The target is the Fe-S cluster formation NifU-like protein from Rhodospirillales.

Target sequence: MNEELYGEAIKDLAAREPVVLDGADASATLDNPLCGDRVTLDVRMEGGRVAAIGHRVKGCLLCKAAATLAAGTAPGLGAEGAARLLDQVSNMLKTGAEPALPALAAFIPVRPHKSRHACVLLPFKALAKVLAAPIP

Starting antibody Fv, numbered sequentially along each chain: VH: QVQLVQSGAEVKKPGSSVKVSCKASGYIEENSLISWVRQAPGQGLEYLGYINLFFGIINYNDKFKGRVTITADKSTSTAYMELSSLRSEDTAVYYCARIGTRKSSSAFDVWGQGTMVTVSS VL: DVVMTQSPLSLPVTLGQPASISCRSSQSLLDSFGRNLLYWFQQRPGQSPRRLIYKASNRDSGVPDRFSGSGSGTDFTLKISRVEAEDVGVYYCMQSQETPPTFGQGTKLEIK

Predicted complex (target, then binder):
């Protein structure tokens, strides 16, 4: 059971070095005070879509892996795209919907671990928040 | 320095499909986008869609939706574009081009050499 | 889709003289941060396109300073202060403000 939760894909995603972005157009930080996870996303925007993204994570292995994936999927997304992605991840975890993207399949083993859903969702919530922010 | 190297020219019959490859040589960031753009002889440039090479996020130009399939193999850093139900007006040079995601990057900053696809009886 | 209109479509120029290419978009290319999402590409004969100018006025690395871009909103200009022989080719503007990105028809620059 724990082997399935922390598969090779999760370990690989969590081990990747976060990109540091110089010169962000917008930033968002979200945390889960119950487990201590914190995610910061910094974005540079072009045409209402993410052109570049950096992230910083304090948290568990699942949060780190999810943050890497959220940052990797962000380029090309606008506010509606990010909101849809968040809904897709949530539905995959909570209702058993098929992963909307192949990379999200890495988190299928998290489905039965309801207390861990927040770890996976936090980076996608941060992405939706940063793209929903008012223009400066 | 990143280079995009495409597969060779192809001659196809109407109704068939073609699959063009685009290999990134050199370092490419895992969140970079590979786009496809075509140019019919003596005409301008037309966007087809993009893929995120590592995570498989795809966008299609609605004009080609249903006929274009864009895929990637992250282990070889290669993107593919397949165009089905070919017609003579699909005769064009097909380019791949990068949309970089770093601070200095912007739309279509690196281009492949192009792949000529000729559709004729 | 955003329509990009270039003029002229054919531009014969004498070596050493200036050249100017106009690009108009059917809607504003300003983003919410005040930047114009307009790009200029050069395609020399037999070659793939090469980006010259990004975000209306910024020269790419390695692009000679005789090339300049200007304009805002819906009206943009590419200028070459002194045309050289290697400048022969087709020039395209492109917008990335709206999906899909769209290109102008091209302007063929020739030496008289």
């Amino acid at each position: 059971m724990n082997e399935e939760l922390y598969g090779e894909a999760i370990k690989d995603l969590a081990a990747r070095e976060p990109v540091v972005l110089d010169g962000a157009d917008a930033s968002a930080t979200l945390d889960n005070p119950l487990c201590g996870d914190r995610v910061t996303l910094d974005v540079r925007m072009e045409g209402g879509r993410v052109a570049a993204i950096g992230h910083r994570v304090k948290g568990c292995l699942l949060c780190k892996a999810a943050a890497t994936l959220a940052a990797g999927t962000a380029p090309g997304l606008g506010a509606e795209g990010a909101a849809r992605l968040l809904d897709q991840v949530s539905n995959m975890l909570k209702t058993g919907a098929e992963p909307a993207l192949p990379a999200l399949a890495a988190f299928i083993p998290v489905r039965p671990h309801k207390s861990r859903h927040a770890c996976v969702l936090l980076p996608f919530k941060a992405l939706a928040k940063v793209l929903a922010a008012p223009i400066p | 320095q990143v280079q995009l190297v495409q597969s060779g020219a192809e001659v196809k019959k109407p109704g068939s499909s073609v699959k063009v490859s685009c290999k990134a040589s050199g370092y490419i960031e895992e969140n970079s986008l590979i786009s496809w753009v075509r140019q019919a002889p003596g005409q301008g440039l037309e966007y087809l869609g993009y893929i995120n090479l590592f995570f498989g996020i795809i966008n299609y130009n609605d004009k080609f939706k249903g006929r274009v399939t864009i895929t990637a193999d992250k282990s070889t850093s290669t993107a593919y574009m397949e165009l089905s139900s070919l017609r003579s007006e699909d005769t064009a040079v097909y380019y791949c081009a990068r949309i970089g995601t770093r601070k200095s990057s912007s739309a279509f900053d690196v281009w492949g050499q192009g792949t000529m696809v000729t559709v004729s009886s | 889709d955003v329509v990009m209109t270039q003029s002229p479509l054919s531009l014969p120029v004498t070596l050493g003289q200036p050249a100017s290419i106009s690009c108009r978009s059917s809607q504003s290319l300003l983003d919410s941060f005040g930047r114009n999402l307009l790009y200029w590409f050069q395609q020399r004969p037999g070659q793939s396109p090469r980006r010259l100018i990004y975000k209306a006025s910024n020269r790419d690395s390695g692009v000679p300073d005789r090339f300049s871009g200007s304009g805002s909103g819906t009206d943009f200009t590419l200028k070459i202060s002194r045309v050289e022989a290697e400048d022969v080719g087709v020039y395209y503007c492109m917008q990335s403000q709206e999906t899909p990105p769209t290109f102008g028809q091209g302007t063929k620059l020739e030496i008289k």

All structures and effects on binding described here are computed by a model, not measured.

What does light Arg35Lys, in CDR-L1, do to the starting design? It is expected to enhance affinity greatly. Both side chains form a salt bridge with target Asp25 and a hydrogen bond to the backbone of target Met45. With lysine, light Asp31 also bonds to the backbone of target Gly47, so the smaller charged group may let the loop settle better. This mutant becomes the reference, the best design so far, from which new mutants are made and against which they are judged.

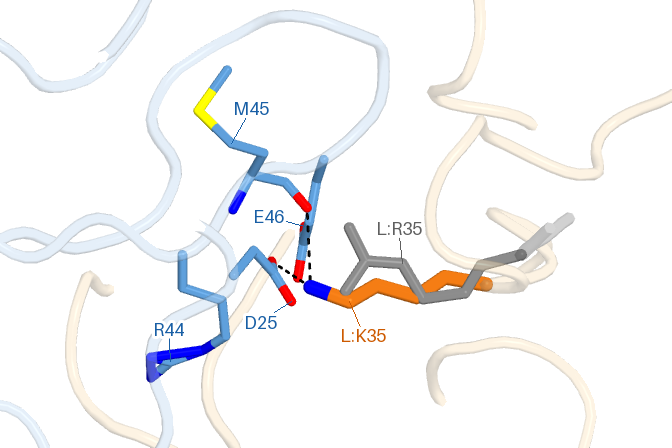
Light Arg35Lys, with the old side chain in gray, the new one in orange, and target Asp25, Arg44, Met45 and Glu46 in blue. Only one of the repeated predictions is pictured each time, with dashes for its possible hydrogen bonds; the text counts only contacts that most of the models share.

How does light Pro101Tyr, in CDR-L3, fare? Predicted binding is essentially unchanged. Proline has no consistent contact with the target, and the much larger tyrosine only grazes target Arg49. The reference stays.

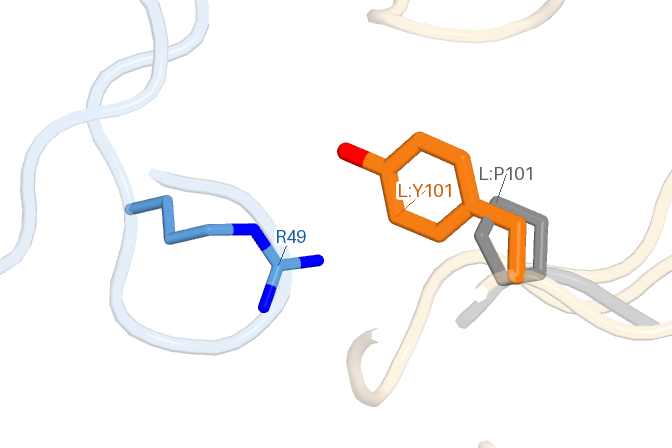
Light Pro101Tyr beside target Arg49.

What follows from heavy Phe55Arg, in CDR-H2? It is predicted to destabilize the complex severely and is dropped. Phenylalanine rests against target Leu69, Gly72 and Thr73, whereas the arginine mutant cannot be placed reliably. This helical surface probably suits a flat, nonpolar ring much better than a charge that is costly to bury.

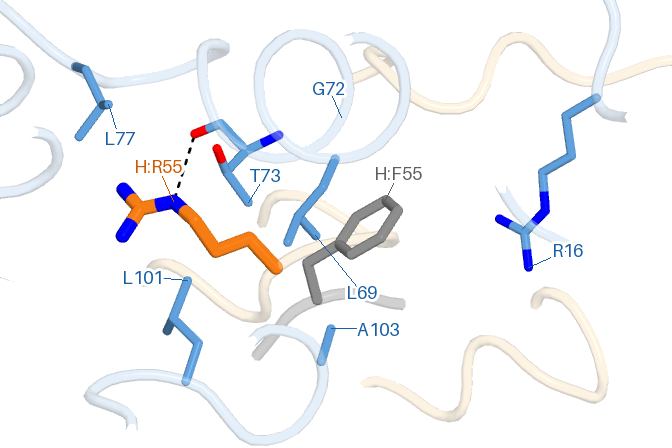
Heavy Phe55Arg with nearby target residues, including Leu69, Gly72 and Thr73.

What happens when light Lys35Arg in CDR-L1 is paired with light Thr99Leu in CDR-L3? The pair is expected to hurt binding, and neither mutation is kept. Arginine retains the links to target Asp25 and Met45, but light Asp31 loses its bond to target Gly47. Leucine trades threonine's hydrogen bond to target Arg49 for packing. The first mutant makes arginine the likelier cause.

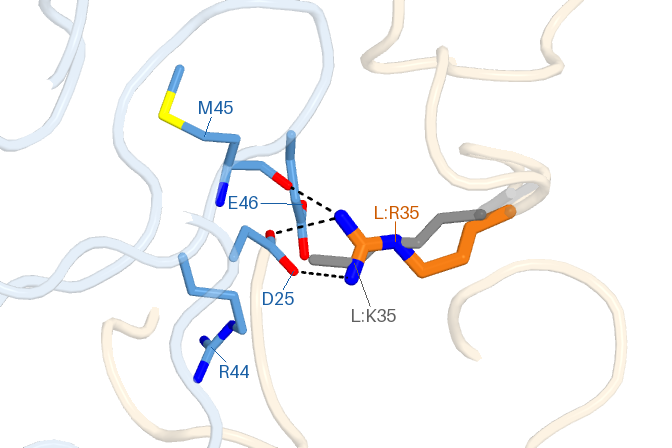
Light Lys35Arg with target Asp25, Arg44, Met45 and Glu46.

How do heavy Phe55His (CDR-H2), heavy Gly100Ile and Ser106Asn (CDR-H3), and light Asp31Phe (CDR-L1) perform together? Predicted binding is sharply reduced, so the reference stands. Beforehand, heavy Phe55 lies on the target helix, heavy Gly100 and Ser106 brush target Ala51 and Glu46, and light Asp31 bonds to target Gly47. The mutant has no dependable bound arrangement, and the loss cannot be assigned to one mutation.

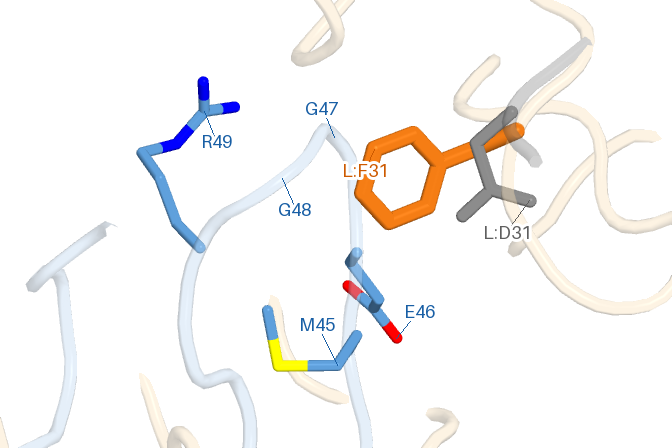
Light Asp31Phe, laid onto the reference's pose, with target Met45 through Arg49.

What about heavy Glu30Gln (CDR-H1) and Ile57Asn (CDR-H2) with light Asp31Ile and Leu37Ala (CDR-L1)? This set is expected to reduce affinity greatly and is discarded. It replaces the side chains that form a salt bridge with target Arg16 (heavy Glu30), cover target Thr73 and Leu101 (heavy Ile57), bond to target Gly47 (light Asp31) and lean on target Glu46 (light Leu37). Any of these could matter, and the mutant's placement is too uncertain to show new contacts.

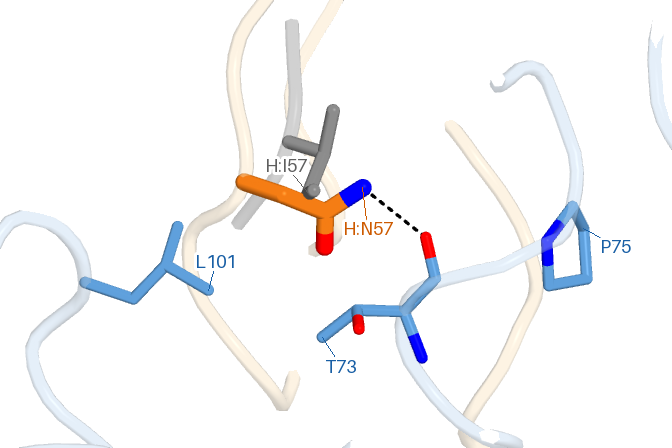
Heavy Ile57Asn with target Thr73, Pro75 and Leu101.

What is the effect of heavy Asn31His, in CDR-H1? Predicted binding is improved, making this the reference. Asparagine sits against target Gly72 and Pro75, while histidine covers target Ala71 and Gly72. The ring may fit the helix well enough to outweigh a lost hydrogen bond from heavy Asn52 to the backbone of target Gly72.

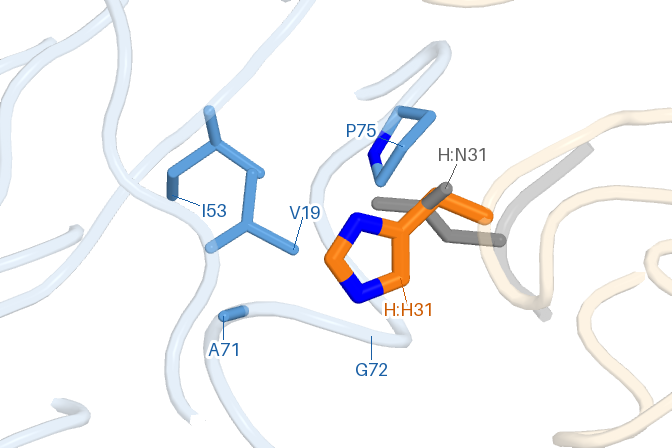
Heavy Asn31His with target Val19, Ile53, Ala71, Gly72 and Pro75.

How does light Lys35Arg behave alone in this background? It is expected to reduce affinity, so lysine stays. Arginine keeps the bonds to target Asp25 and Met45 and avoids lysine's close approach to the positive target Arg44. Heavy Lys103 and light Thr99 gain hydrogen bonds to target Arg44 and Arg49, while light Asp31 and Gln97 lose theirs to target Gly47 and Arg49. The changes are mixed, but the bond to target Gly47 again goes with the favored lysine.

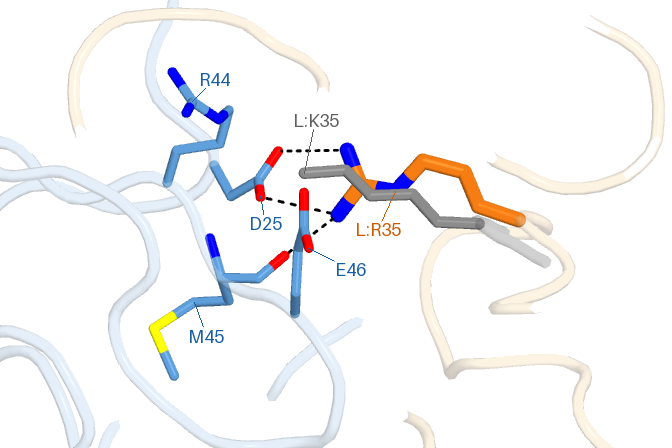
Light Lys35Arg next to target Asp25, Arg44, Met45 and Glu46.

What does heavy Phe55His do on its own? It is expected to hurt binding badly and is not retained. Phenylalanine contacts target Leu69 and Gly72, but with histidine the model cannot settle on a binding mode. Taken with the arginine result, this suggests that the site needs a hydrophobic side chain, and that a polar ring is no substitute.

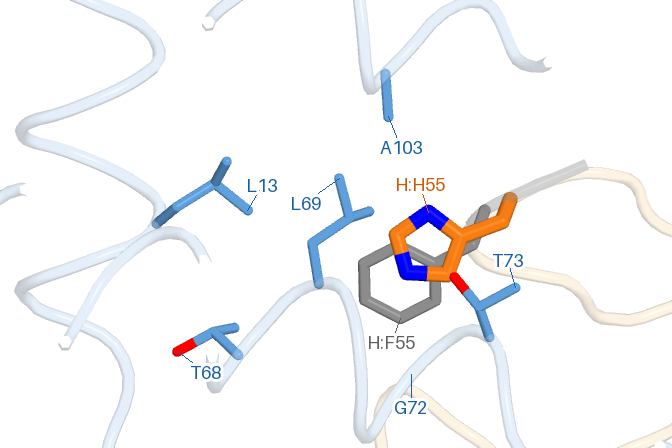
Heavy Phe55His with target residues including Leu13, Leu69, Gly72 and Thr73.

Where does heavy Leu33Ser, in CDR-H1, lead? Predicted binding is greatly reduced, and leucine remains. Leucine only skims target Pro75, yet the serine mutant has no reliable position on the target. So light a contact does not explain the loss; leucine may instead support the shape of the binding loops.

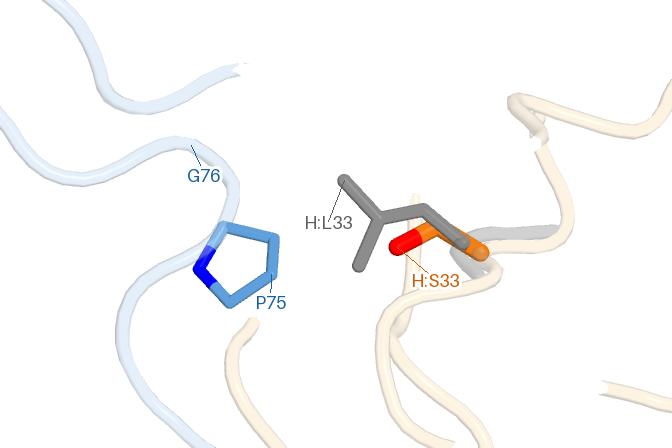
Heavy Leu33Ser, laid onto the reference's pose, with target Pro75 and Gly76.

What comes of heavy His31Gln with light Phe33Tyr, in CDR-H1 and CDR-L1? The pair is predicted to stabilize the complex, and both enter the reference. Glutamine exchanges histidine's packing on target Ala71 and Gly72 for a hydrogen bond to the backbone of target Ile53 and contact with target Pro75. Tyrosine keeps a ring against target Asp25 and Met45 and also reaches target Ile135. Either or both could supply the gain.

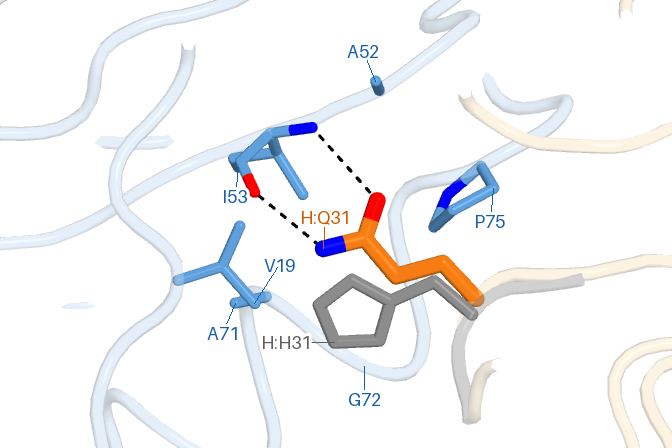
Heavy His31Gln with target residues including Ile53, Ala71, Gly72 and Pro75.

How does heavy Glu30Ile, in CDR-H1, compare? Expected affinity is about the same, and the reference holds. Isoleucine gives up the salt bridge with target Arg16 but still lies against that residue and adds target Gly72. Heavy Asn52 regains its bond to target Gly72 and heavy Phe55 reaches target Leu13, while heavy Lys103 loses its packing against target Arg44. Gains and losses appear to cancel.

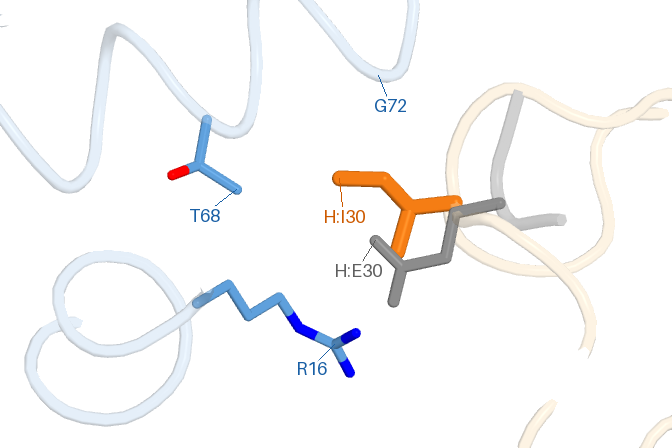
Heavy Glu30Ile with target Arg16, Thr68 and Gly72.

What results from heavy Asn52Asp (CDR-H2) and Arg102Lys (CDR-H3) plus light Tyr33Asn (CDR-L1) and Ser96Arg (CDR-L3)? They are predicted to destabilize the complex strongly, and none is kept. Light Asn33 replaces aromatic packing with hydrogen bonds to target Asp25 and Met45, possibly displacing light Lys35, which loses its bonds to both. Light Arg96 keeps a backbone bond to target Arg49 but brings like charges together. Heavy Lys102 loses arginine's backbone bond to target Arg44, and heavy position 52 stays in marginal contact with target Gly72. No single cause is isolated.

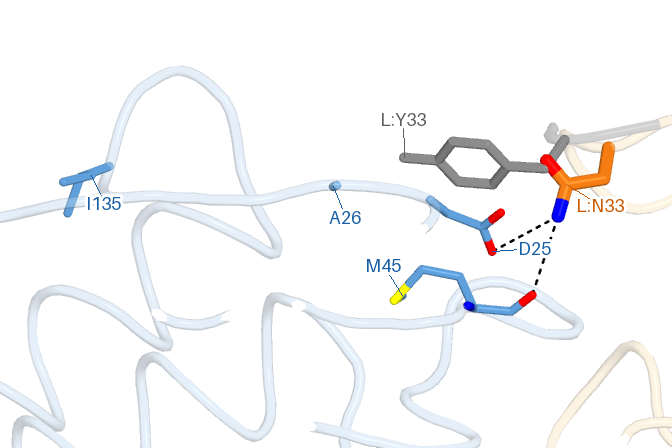
Light Tyr33Asn with target Asp25, Ala26, Met45 and Ile135.

What does light Thr99Leu do by itself? It leaves predicted binding about where it was and is not adopted. Threonine now makes only glancing contact with target Arg49, and leucine's fuller packing there brings no clear benefit. This fits the inference that light Lys35Arg is the costly half of the earlier pair.

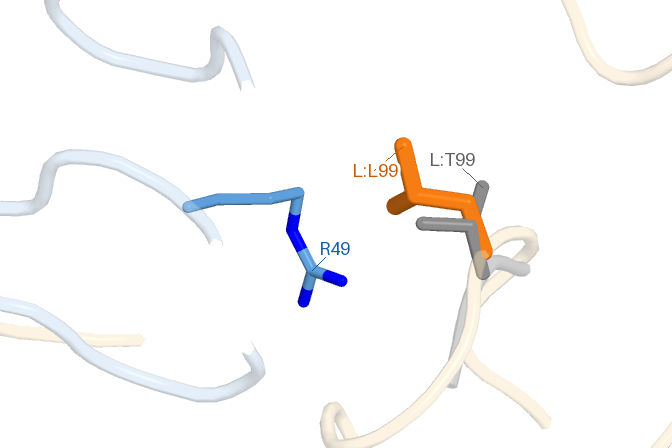
Light Thr99Leu beside target Arg49.

How do heavy Glu29Asp and Glu30Ile (CDR-H1), heavy Ile58Thr (CDR-H2) and light Pro101Tyr (CDR-L3) fare as a group? They are expected to help binding, and all are carried into the reference. Heavy Asp29 meets target Val19, where glutamate has no lasting contact, and heavy Ile30 again trades the salt bridge for packing on target Arg16 and Gly72. Heavy Gln31 adds target Val19 and Ala71, and heavy Asn52 bonds to target Gly72. Heavy position 58 remains off the interface, and light Tyr101 just brushes target Arg49. A closer fit of CDR-H1 is plausible, but heavy Glu30Ile and light Pro101Tyr each look neutral alone, so the credit belongs to the group.

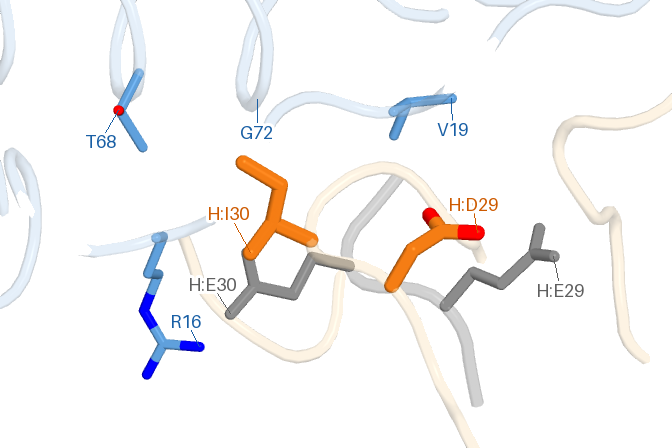
Heavy Glu30Ile and Glu29Asp with target Arg16, Val19, Thr68 and Gly72.

What happens with heavy Ile30Asn and Thr101Trp, in CDR-H1 and CDR-H3? Predicted binding is reduced, and the reference is retained. Asparagine has only faint contact with target Arg16, Thr68 and Gly72 in place of isoleucine's packing. Tryptophan preserves threonine's contacts with target Arg44 and Ala52 and adds target Val19 and Leu21, while heavy Ser106 gains a bond to target Glu46. However, heavy Asp29 and Gln31 both lose target Val19, and the latter also loses target Ala71. Crowding by tryptophan, removal of isoleucine, or both may loosen CDR-H1.

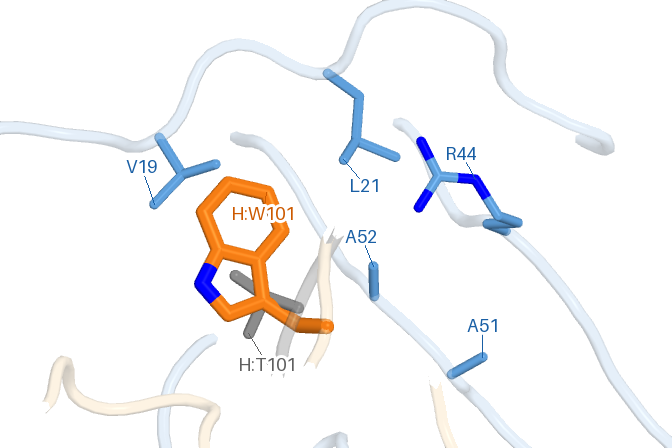
Heavy Thr101Trp with target Val19, Leu21, Arg44, Ala51 and Ala52.

The best design overall carries heavy Glu29Asp, Glu30Ile, Asn31Gln and Ile58Thr with light Phe33Tyr, Arg35Lys and Pro101Tyr. Its interface is modelled with confidence, and its predicted binding is greatly improved over the start.

Final sequences: VH: QVQLVQSGAEVKKPGSSVKVSCKASGYIDIQSLISWVRQAPGQGLEYLGYINLFFGITNYNDKFKGRVTITADKSTSTAYMELSSLRSEDTAVYYCARIGTRKSSSAFDVWGQGTMVTVSS VL: DVVMTQSPLSLPVTLGQPASISCRSSQSLLDSYGKNLLYWFQQRPGQSPRRLIYKASNRDSGVPDRFSGSGSGTDFTLKISRVEAEDVGVYYCMQSQETPYTFGQGTKLEIK

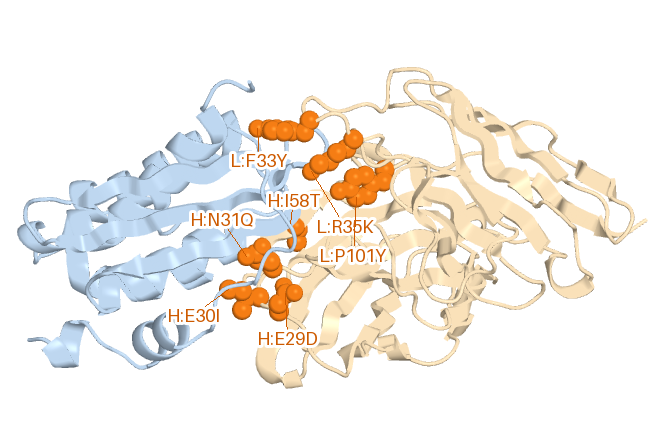
The final complex, with the target in pale blue, the binder in pale orange, and side chains that differ from the start as orange spheres.

Against this target, the predictions favor hydrophobic cover for the helix bearing Leu69, Gly72 and Thr73, above all from heavy Phe55, with heavy Ile57 alongside and heavy Leu33 preserved. In CDR-H1, they favor heavy Asp29, Ile30 and Gln31 as a set, combining close packing with a hydrogen bond to the backbone of target Ile53. The salt bridge to target Arg16 appears replaceable.

On the target's strands, they favor lysine over arginine at light 35, facing target Asp25 and Met45, with an aromatic ring at light 33 and light Asp31 bonded to target Gly47. In the final model, heavy residues 101 to 103 hold target Asp22 and Arg44, and the backbone of light 96 and 97 holds target Arg49, though their side-chain needs are not isolated. Light 99 and 101 tolerate the larger residues tried. The predictions argue against a charged or polar residue at heavy 55, serine at heavy 33 and, less certainly, changes that displace light Lys35 or pull CDR-H1 away from target Val19.